A tyrosine on a loop of the target, adenosylcobinamide kinase from Eubacteriales, lies against the helices of a 93-residue minibinder. Each design below makes one substitution in the working design, the best binder so far. All structures and binding effects described here are predicted by computation, and none is measured.

Target sequence: MSKTILITGGAASGKSRWAVSYFAACDYVLYLRTSDAVDADTMHRIEYGNKQNYVEWDIKTNVTSAPASYFTDHKFVIFDSLAAYTSNTIKEMCPDASAMTDELKKEIEKKIIGDVTEMYDTIMVKDGSMIIITLETGFSVTPADPAQAAFREILGAVNQRIANMSNEVYLSASGIQFNIK

Starting binder: GLTAEEMIEILAESKVHREELLRVARKYGGDVALALQKLFEFALSIEDEEEKREAMRIVRRAAYKYADNDPRKINRFIYENVGLVDKEIVKNN

Co-folded model of the target and the binder:
């Protein structure tokens, strides 16, 4: 049975560690990193686990667009993370932060949600499981910088919609994960 | 779930040690879970690291079907019957 999972939480709260552990015994896990490189700690955990379990994960970096296009025969996927993906999408669709409008925010949200929907649809067809990692925005004050405020608003809206679409949602706090859906 | 016939079909696709994998599967095929355990034991015994990895990969595909593609069930099966997954991972599932 397919599973769509969102894990949210603060920076360094244990989200990536949890996601890697969830698929510990699985081969051909597609790990999609939405920034330049996998952080050293996460990379070490993947490499150690892969060696110990005789598996080989498919690690892709700089995933800034069309994430579903990376899926081939994969049944297990980690998307790490919505935060960097959202930041990159904002940069692409609104490179001048002062040109941001409410209408453009909605277009950016729609694009990101569509990309996630395509990934979820693909994994459901394959009867697989997928974890999306995101940054929780609900515990911080709104930044004074308009660009950072727009990022927080857009990611917050995306997080709410993705959580609604997901079978399970987890909150990671201080290395402990709570099932909240 | 996994039937003995589905297990044989999956193993027949192997590019390494195919005849040995099929022999083990047929020998224990009356009990698919035991057959999977024995298949993992054989695969782990292979000396060549690349051949071992490939054999582990094909046996693991059969284990996915057995576990209904559920990573938590896959982790538990591998820990209990093969001993590779950290017990803290299984305990937290």
């Amino acid at each position: 049975m397919s599973k769509t999972i969102l894990i949210t939480g603060g920076a360094a709260s244990g989200k990536s560690r949890w996601a890697v552990s969830y698929f510990a015994a699985c081969d051909y896990v597609l790990y999609l990193r939405t920034s330049d490189a996998v952080d050293a700690d996460t990379m070490h955990r993947i490499e150690y686990g892969n060696k110990q379990n005789y598996v080989e994960w498919d690690i892709k970096t700089n995933v800034t667009s069309a994430p579903a296009s990376y899926f081939t025969d994969h049944k297990f996927v980690i998307f790490d993370s919505l935060a960097a993906y959202t930041s990159n999408t904002i940069k692409e669709m609104c490179p001048d932060a002062s040109a941001m409008t409410d209408e453009l925010k909605k277009e950016i949200e729609k694009k990101i949600i569509g990309d996630v929907t395509e990934m979820y649809d693909t994994i459901m067809v394959k009867d697989g499981s997928m974890i999306i990692i995101t940054l929780e925005t609900g515990f911080s004050v709104t930044p004074a910088d308009p660009a950072q405020a727009a990022f927080r608003e857009i990611l917050g809206a995306v997080n709410q919609r993705i959580a609604n679409m997901s079978n399970e949602v987890y909150l990671s706090a201080s290395g402990i994960q709570f099932n909240i859906k | 779930g996994l039937t003995a016939e589905e297990m044989i079909e999956i193993l027949a696709e192997s590019k390494v040690h195919r005849e040995e994998l099929l022999r083990v599967a047929r020998k224990y095929g009356g009990d698919v879970a035991l057959a999977l355990q024995k298949l993992f034991e054989f695969a782990l015994s292979i000396e060549d690291e690349e051949e071992k990895r490939e054999a582990m990969r094909i046996v693991r595909r059969a284990a996915y079907k057995y576990a209904d593609n559920d990573p938590r069930k896959i982790n538990r099966f591998i820990y209990e019957n093969v001993g590779l997954v950290d017990k803290e991972i299984v305990k937290n599932n």

That tyrosine, target Y54, meets binder helices 3 and 4. Binder helix 5 lies along the target stretch from Y22 to C26, where a helix gives way to a loop.

## Design 1

Problem: Binder L44, in helix 3, rests against target Y54. What does L44->M do?

Solution: Predicted affinity is about the same, and L44 stays. Methionine also meets Y54, suggesting that either hydrophobic side chain serves. Elsewhere, binder N75 gains a hydrogen bond to target S21, and binder R72 loses its salt bridge to target E168.

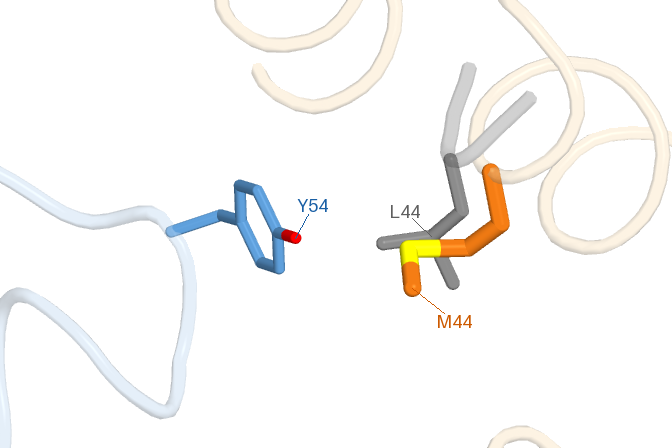
L44->M beside target Y54, with the old side chain gray, the new one orange and the target blue. In every panel, a dashed line is a polar contact in that particular model; the discussion ignores those that don't recur across predictions.

## Design 2

Problem: In helix 5, binder N75 hydrogen-bonds to the backbone of target Y22 and A25. How does N75->E fare?

Solution: Predicted affinity falls. Glutamate only grazes this stretch, and binder I78 and I89 lose their packing. The likely cause is that a carboxylate, unlike an amide, cannot donate hydrogen bonds to backbone carbonyls.

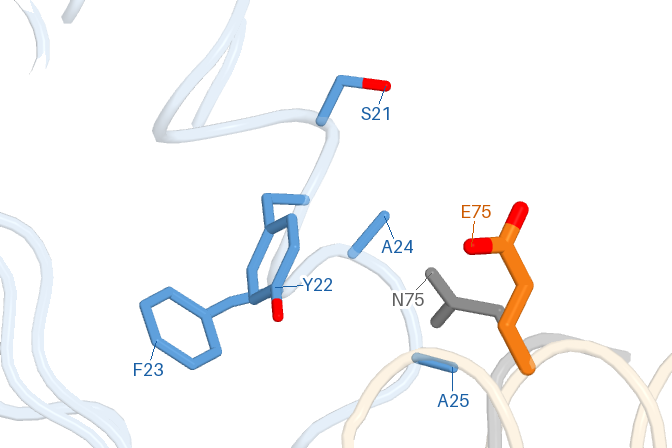
N75->E with target S21 through A25.

## Design 3

Problem: Binder R72, in helix 5, lies against target Y22, forms a salt bridge with E168 and hydrogen-bonds to Y170. What follows from R72->F?

Solution: Predicted affinity decreases. Phenylalanine finds no lasting contact, probably because its ring lacks the charge and hydrogen-bond donors that suit these partners.

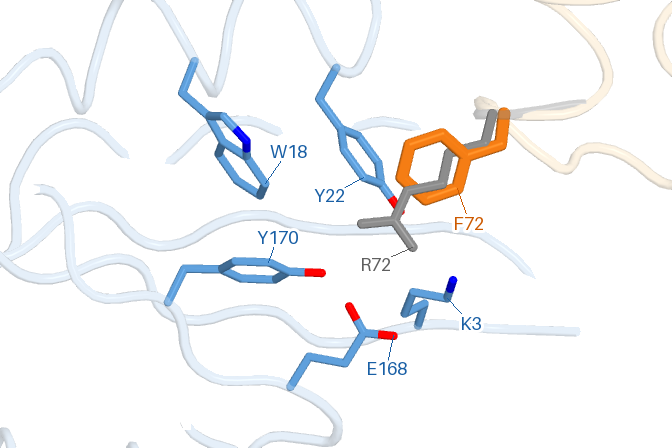
R72->F with target Y22, E168 and Y170.

## Design 4

Problem: Binder P71, in helix 5, nestles among target Y22, F23, C26, F76 and S129. What happens with P71->L?

Solution: Predicted affinity falls sharply. The binder cannot be placed reliably, so its new contacts are unknown. Leucine may be too bulky for this largely aromatic pocket.

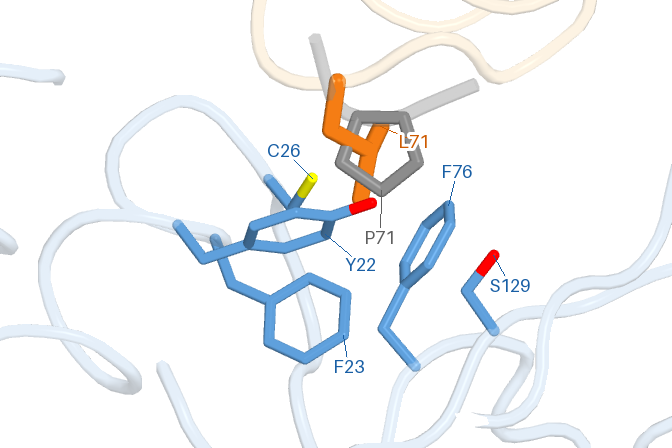
P71->L with target Y22, F23, C26, F76 and S129.

## Design 5

Problem: From helix 4, binder Y64 contacts target C26, D27 and F76 and hydrogen-bonds to the D27 backbone. How does Y64->W compare?

Solution: The predicted affinity decreases. Tryptophan still meets C26 and F76 but loses the hydrogen bond, and binder D68, P71 and I78 also lose contacts. The hydroxyl probably matters, and the larger ring may disturb its neighbors.

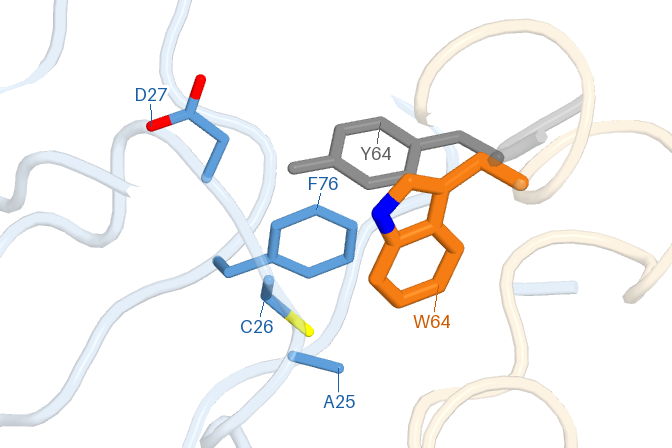
Y64->W near target C26, D27 and F76.

## Design 6

Problem: Binder R53, in helix 4, only brushes target Y54. What is the effect of R53->M?

Solution: Predicted affinity rises, and this becomes the working design. Methionine settles against target Y54 and V55, while binder N75 adds a hydrogen bond to the target S21 backbone. An uncharged side chain seems better suited to this hydrophobic patch.

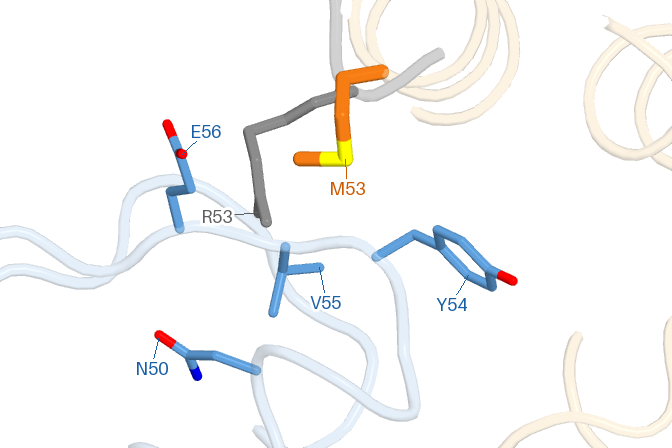
R53->M with target N50, Y54, V55 and E56.

## Design 7

Problem: In helix 6, binder I89 leans on target S21 and A24. What does I89->A do?

Solution: Predicted affinity holds roughly steady, so I89 remains. Alanine hardly reaches either residue, but binder V85 now contacts A24, which may compensate.

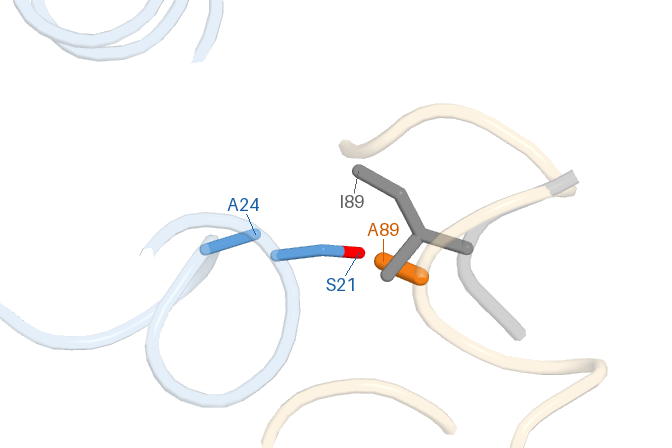
I89->A beside target S21 and A24.

## Design 8

Problem: Binder L44 sits in helix 3, against target Y54. How does L44->P fare?

Solution: There is a large fall in predicted affinity. Proline makes no stable target contact, and binder V85 loses target A25. Lacking a backbone NH, proline probably distorts the helix, which leucine and methionine both support.

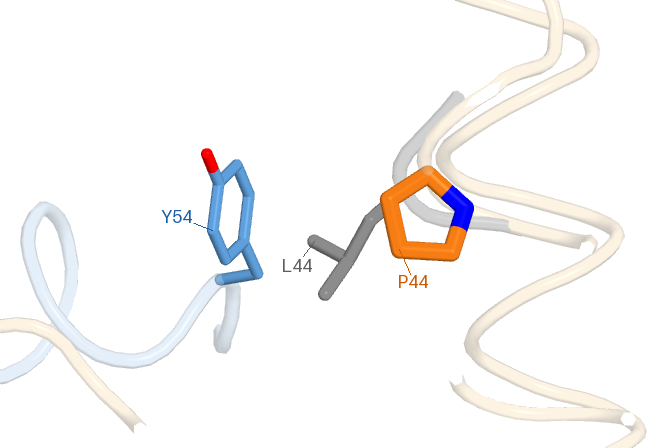
L44->P beside target Y54.

## Design 9

Problem: In the working design, binder loop residue N69 lightly touches target K75, F76, D127 and S129. What comes of N69->Y?

Solution: Predicted affinity changes little, and N69 is kept. Tyrosine rests on target K75 and binder Y64 gains contacts, but binder D68 and N75 lose hydrogen bonds. These changes may cancel.

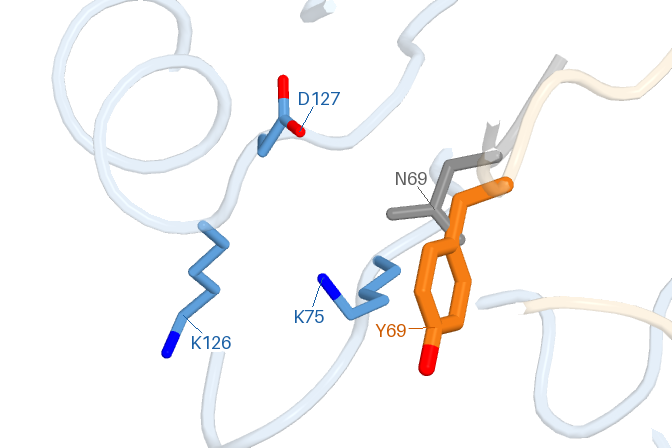
N69->Y with target K75, K126 and D127.

## Design 10

Problem: Binder L84, in a loop, lies against target N53 and Y54. What happens with L84->V?

Solution: Predicted affinity falls. Valine holds no steady contact, and binder V85 and I89 lose target A25 and S21, respectively. The shorter side chain apparently cannot span the gap.

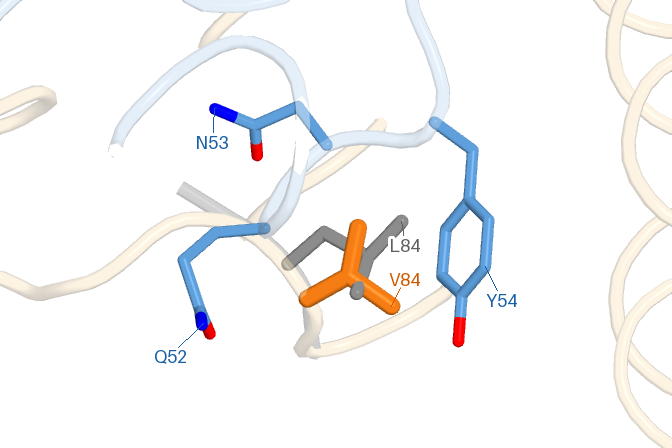
L84->V with target Q52, N53 and Y54.

## Design 11

Problem: Binder I78, in helix 5, touches target A25. How does I78->M compare?

Solution: Predicted affinity increases, and M78 joins M53 in the working design. Methionine still meets A25, while binder L84 loses target N53. The contacts do not explain the gain, though a flexible, unbranched chain may fit more comfortably.

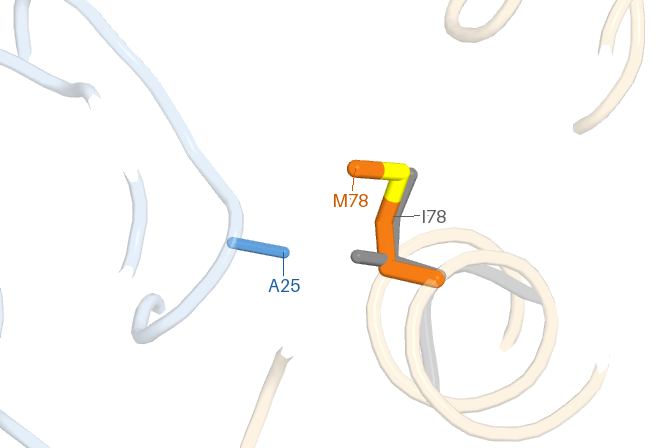
I78->M beside target A25.

## Design 12

Problem: In helix 4, binder M56 presses against target Y54. What follows from M56->G?

Solution: Predicted affinity decreases. With no side chain, glycine loses the contact. It probably leaves Y54 less covered and may also loosen the helix.

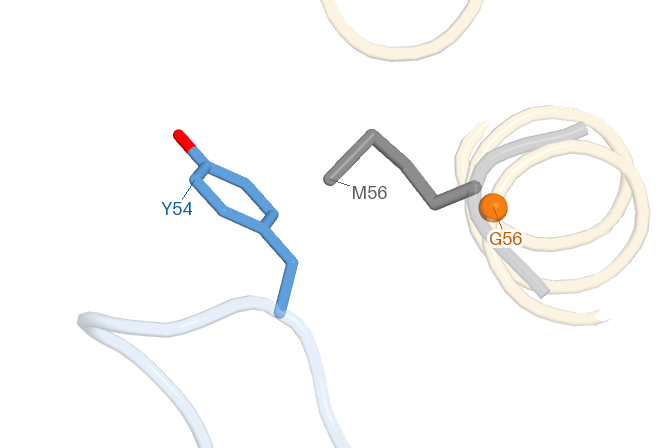
M56->G beside target Y54.

## Design 13

Problem: The backbone of binder loop residue D68 hydrogen-bonds to the backbone of target M1. What does D68->F do?

Solution: Predicted affinity falls. The backbone bond survives and binder L84 regains target N53, so the contacts offer no clear reason. Aspartate may suit the loop's shape or exposure to water better.

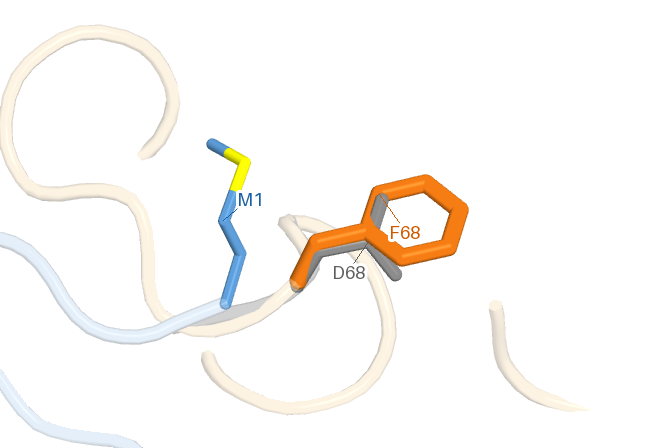
D68->F beside target M1.

## Design 14

Problem: Binder P71, in helix 5, occupies the pocket formed by target Y22, F23, C26, F76 and S129. How does P71->Y fare?

Solution: Predicted affinity decreases greatly. Tyrosine contacts target K3, I5, Y22 and F23 and hydrogen-bonds to Y22, but loses C26, F76 and S129. As with leucine, a larger residue seems unable to reproduce proline's compact fit.

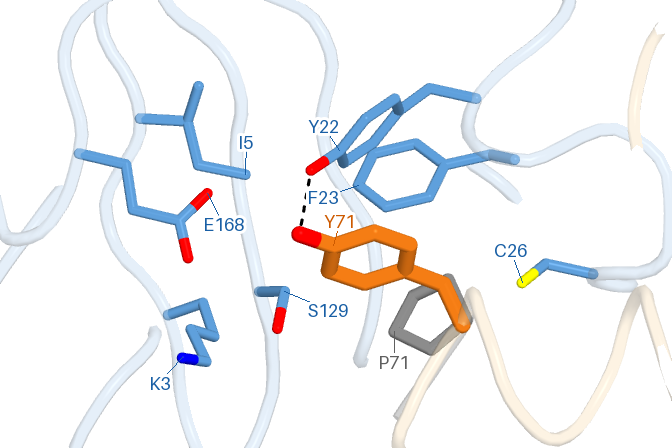
P71->Y with target K3, I5, Y22, F23 and C26.

## Design 15

Problem: Binder loop residue L84 now rests on target Y54. What is the effect of L84->Y?

Solution: Predicted affinity falls steeply. Tyrosine merely skims target Q52 and N53, and binder D68, N69 and V85 lose contacts. Together with the valine result, this suggests a space matched to leucine's size and shape.

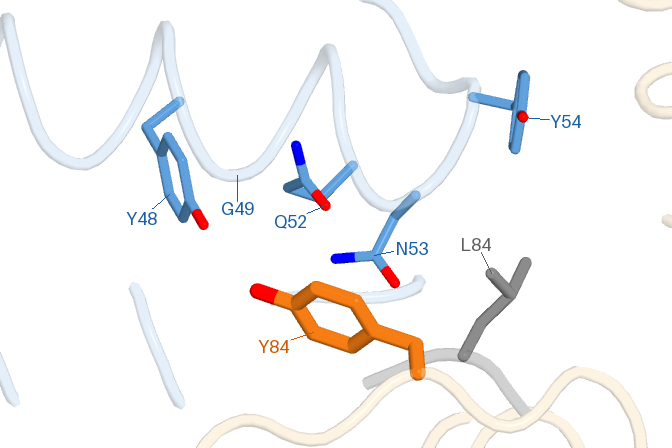
L84->Y with target Y48, Q52, N53 and Y54.

## Design 16

Problem: Binder M53, in helix 4, lies across target Y54 and V55. What happens with M53->Y?

Solution: Predicted affinity is essentially unchanged, and M53 stays. Tyrosine keeps the Y54 contact without V55, suggesting that packing on Y54 is the main requirement here.

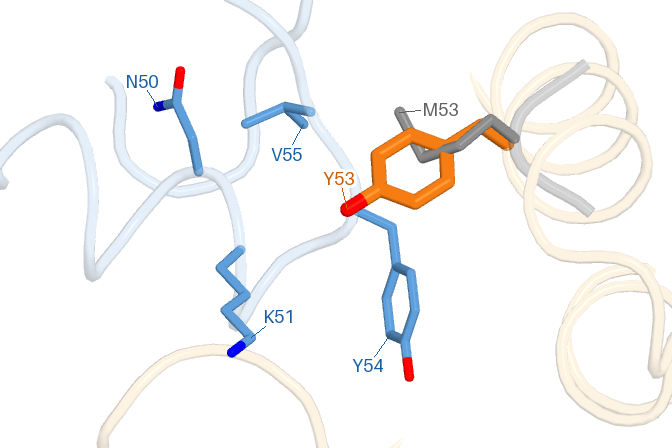
M53->Y with target N50, K51, Y54 and V55.

## Design 17

Problem: Binder N75, in helix 5, makes hydrogen bonds to the target backbone at Y22 and A25. How does N75->H compare?

Solution: Predicted affinity decreases. Histidine makes only glancing contacts, and binder I89 loses target A24. Histidine can donate a hydrogen bond, so the site probably needs asparagine's geometry as well as a donor.

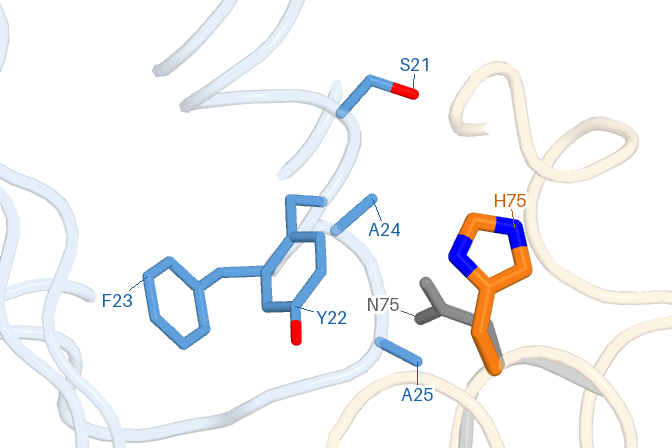
N75->H with target S21 through A25.

## What the predictions favor

The best design overall carries R53->M + I78->M, with a large increase in predicted affinity over the start.

Final binder: GLTAEEMIEILAESKVHREELLRVARKYGGDVALALQKLFEFALSIEDEEEKMEAMRIVRRAAYKYADNDPRKINRFMYENVGLVDKEIVKNN

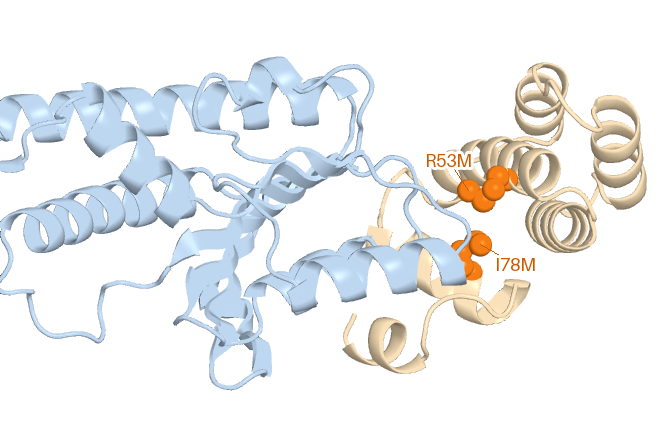
The final complex, with the target pale blue, the binder pale orange and the substituted side chains M53 and M78 as orange spheres.

The predictions favor a hydrophobic cradle around target Y54. On the binder, that means leucine or methionine at 44, methionine or tyrosine at 53, methionine at 56 and leucine at 84. Along helix 5, they favor compact P71 in the target's aromatic pocket and methionine at 78 against target A25.

The preferred polar contacts are specific: binder N75 and Y64 hydrogen-bond to the target backbone, and binder R72 pairs with target E168 and Y170. Binder R57 also forms salt bridges with target D27 and E56, and binder R60 bonds to the target backbone, but neither is varied here. Binder positions 69 and 89 tolerate the substitutions tried.

The predictions argue most strongly against bulk at binder position 71, tyrosine at 84 and proline at 44. They also disfavor shortening the side chains at 56 and 84, putting phenylalanine at 68, and giving up the hydrogen bonds made by Y64, R72 and N75.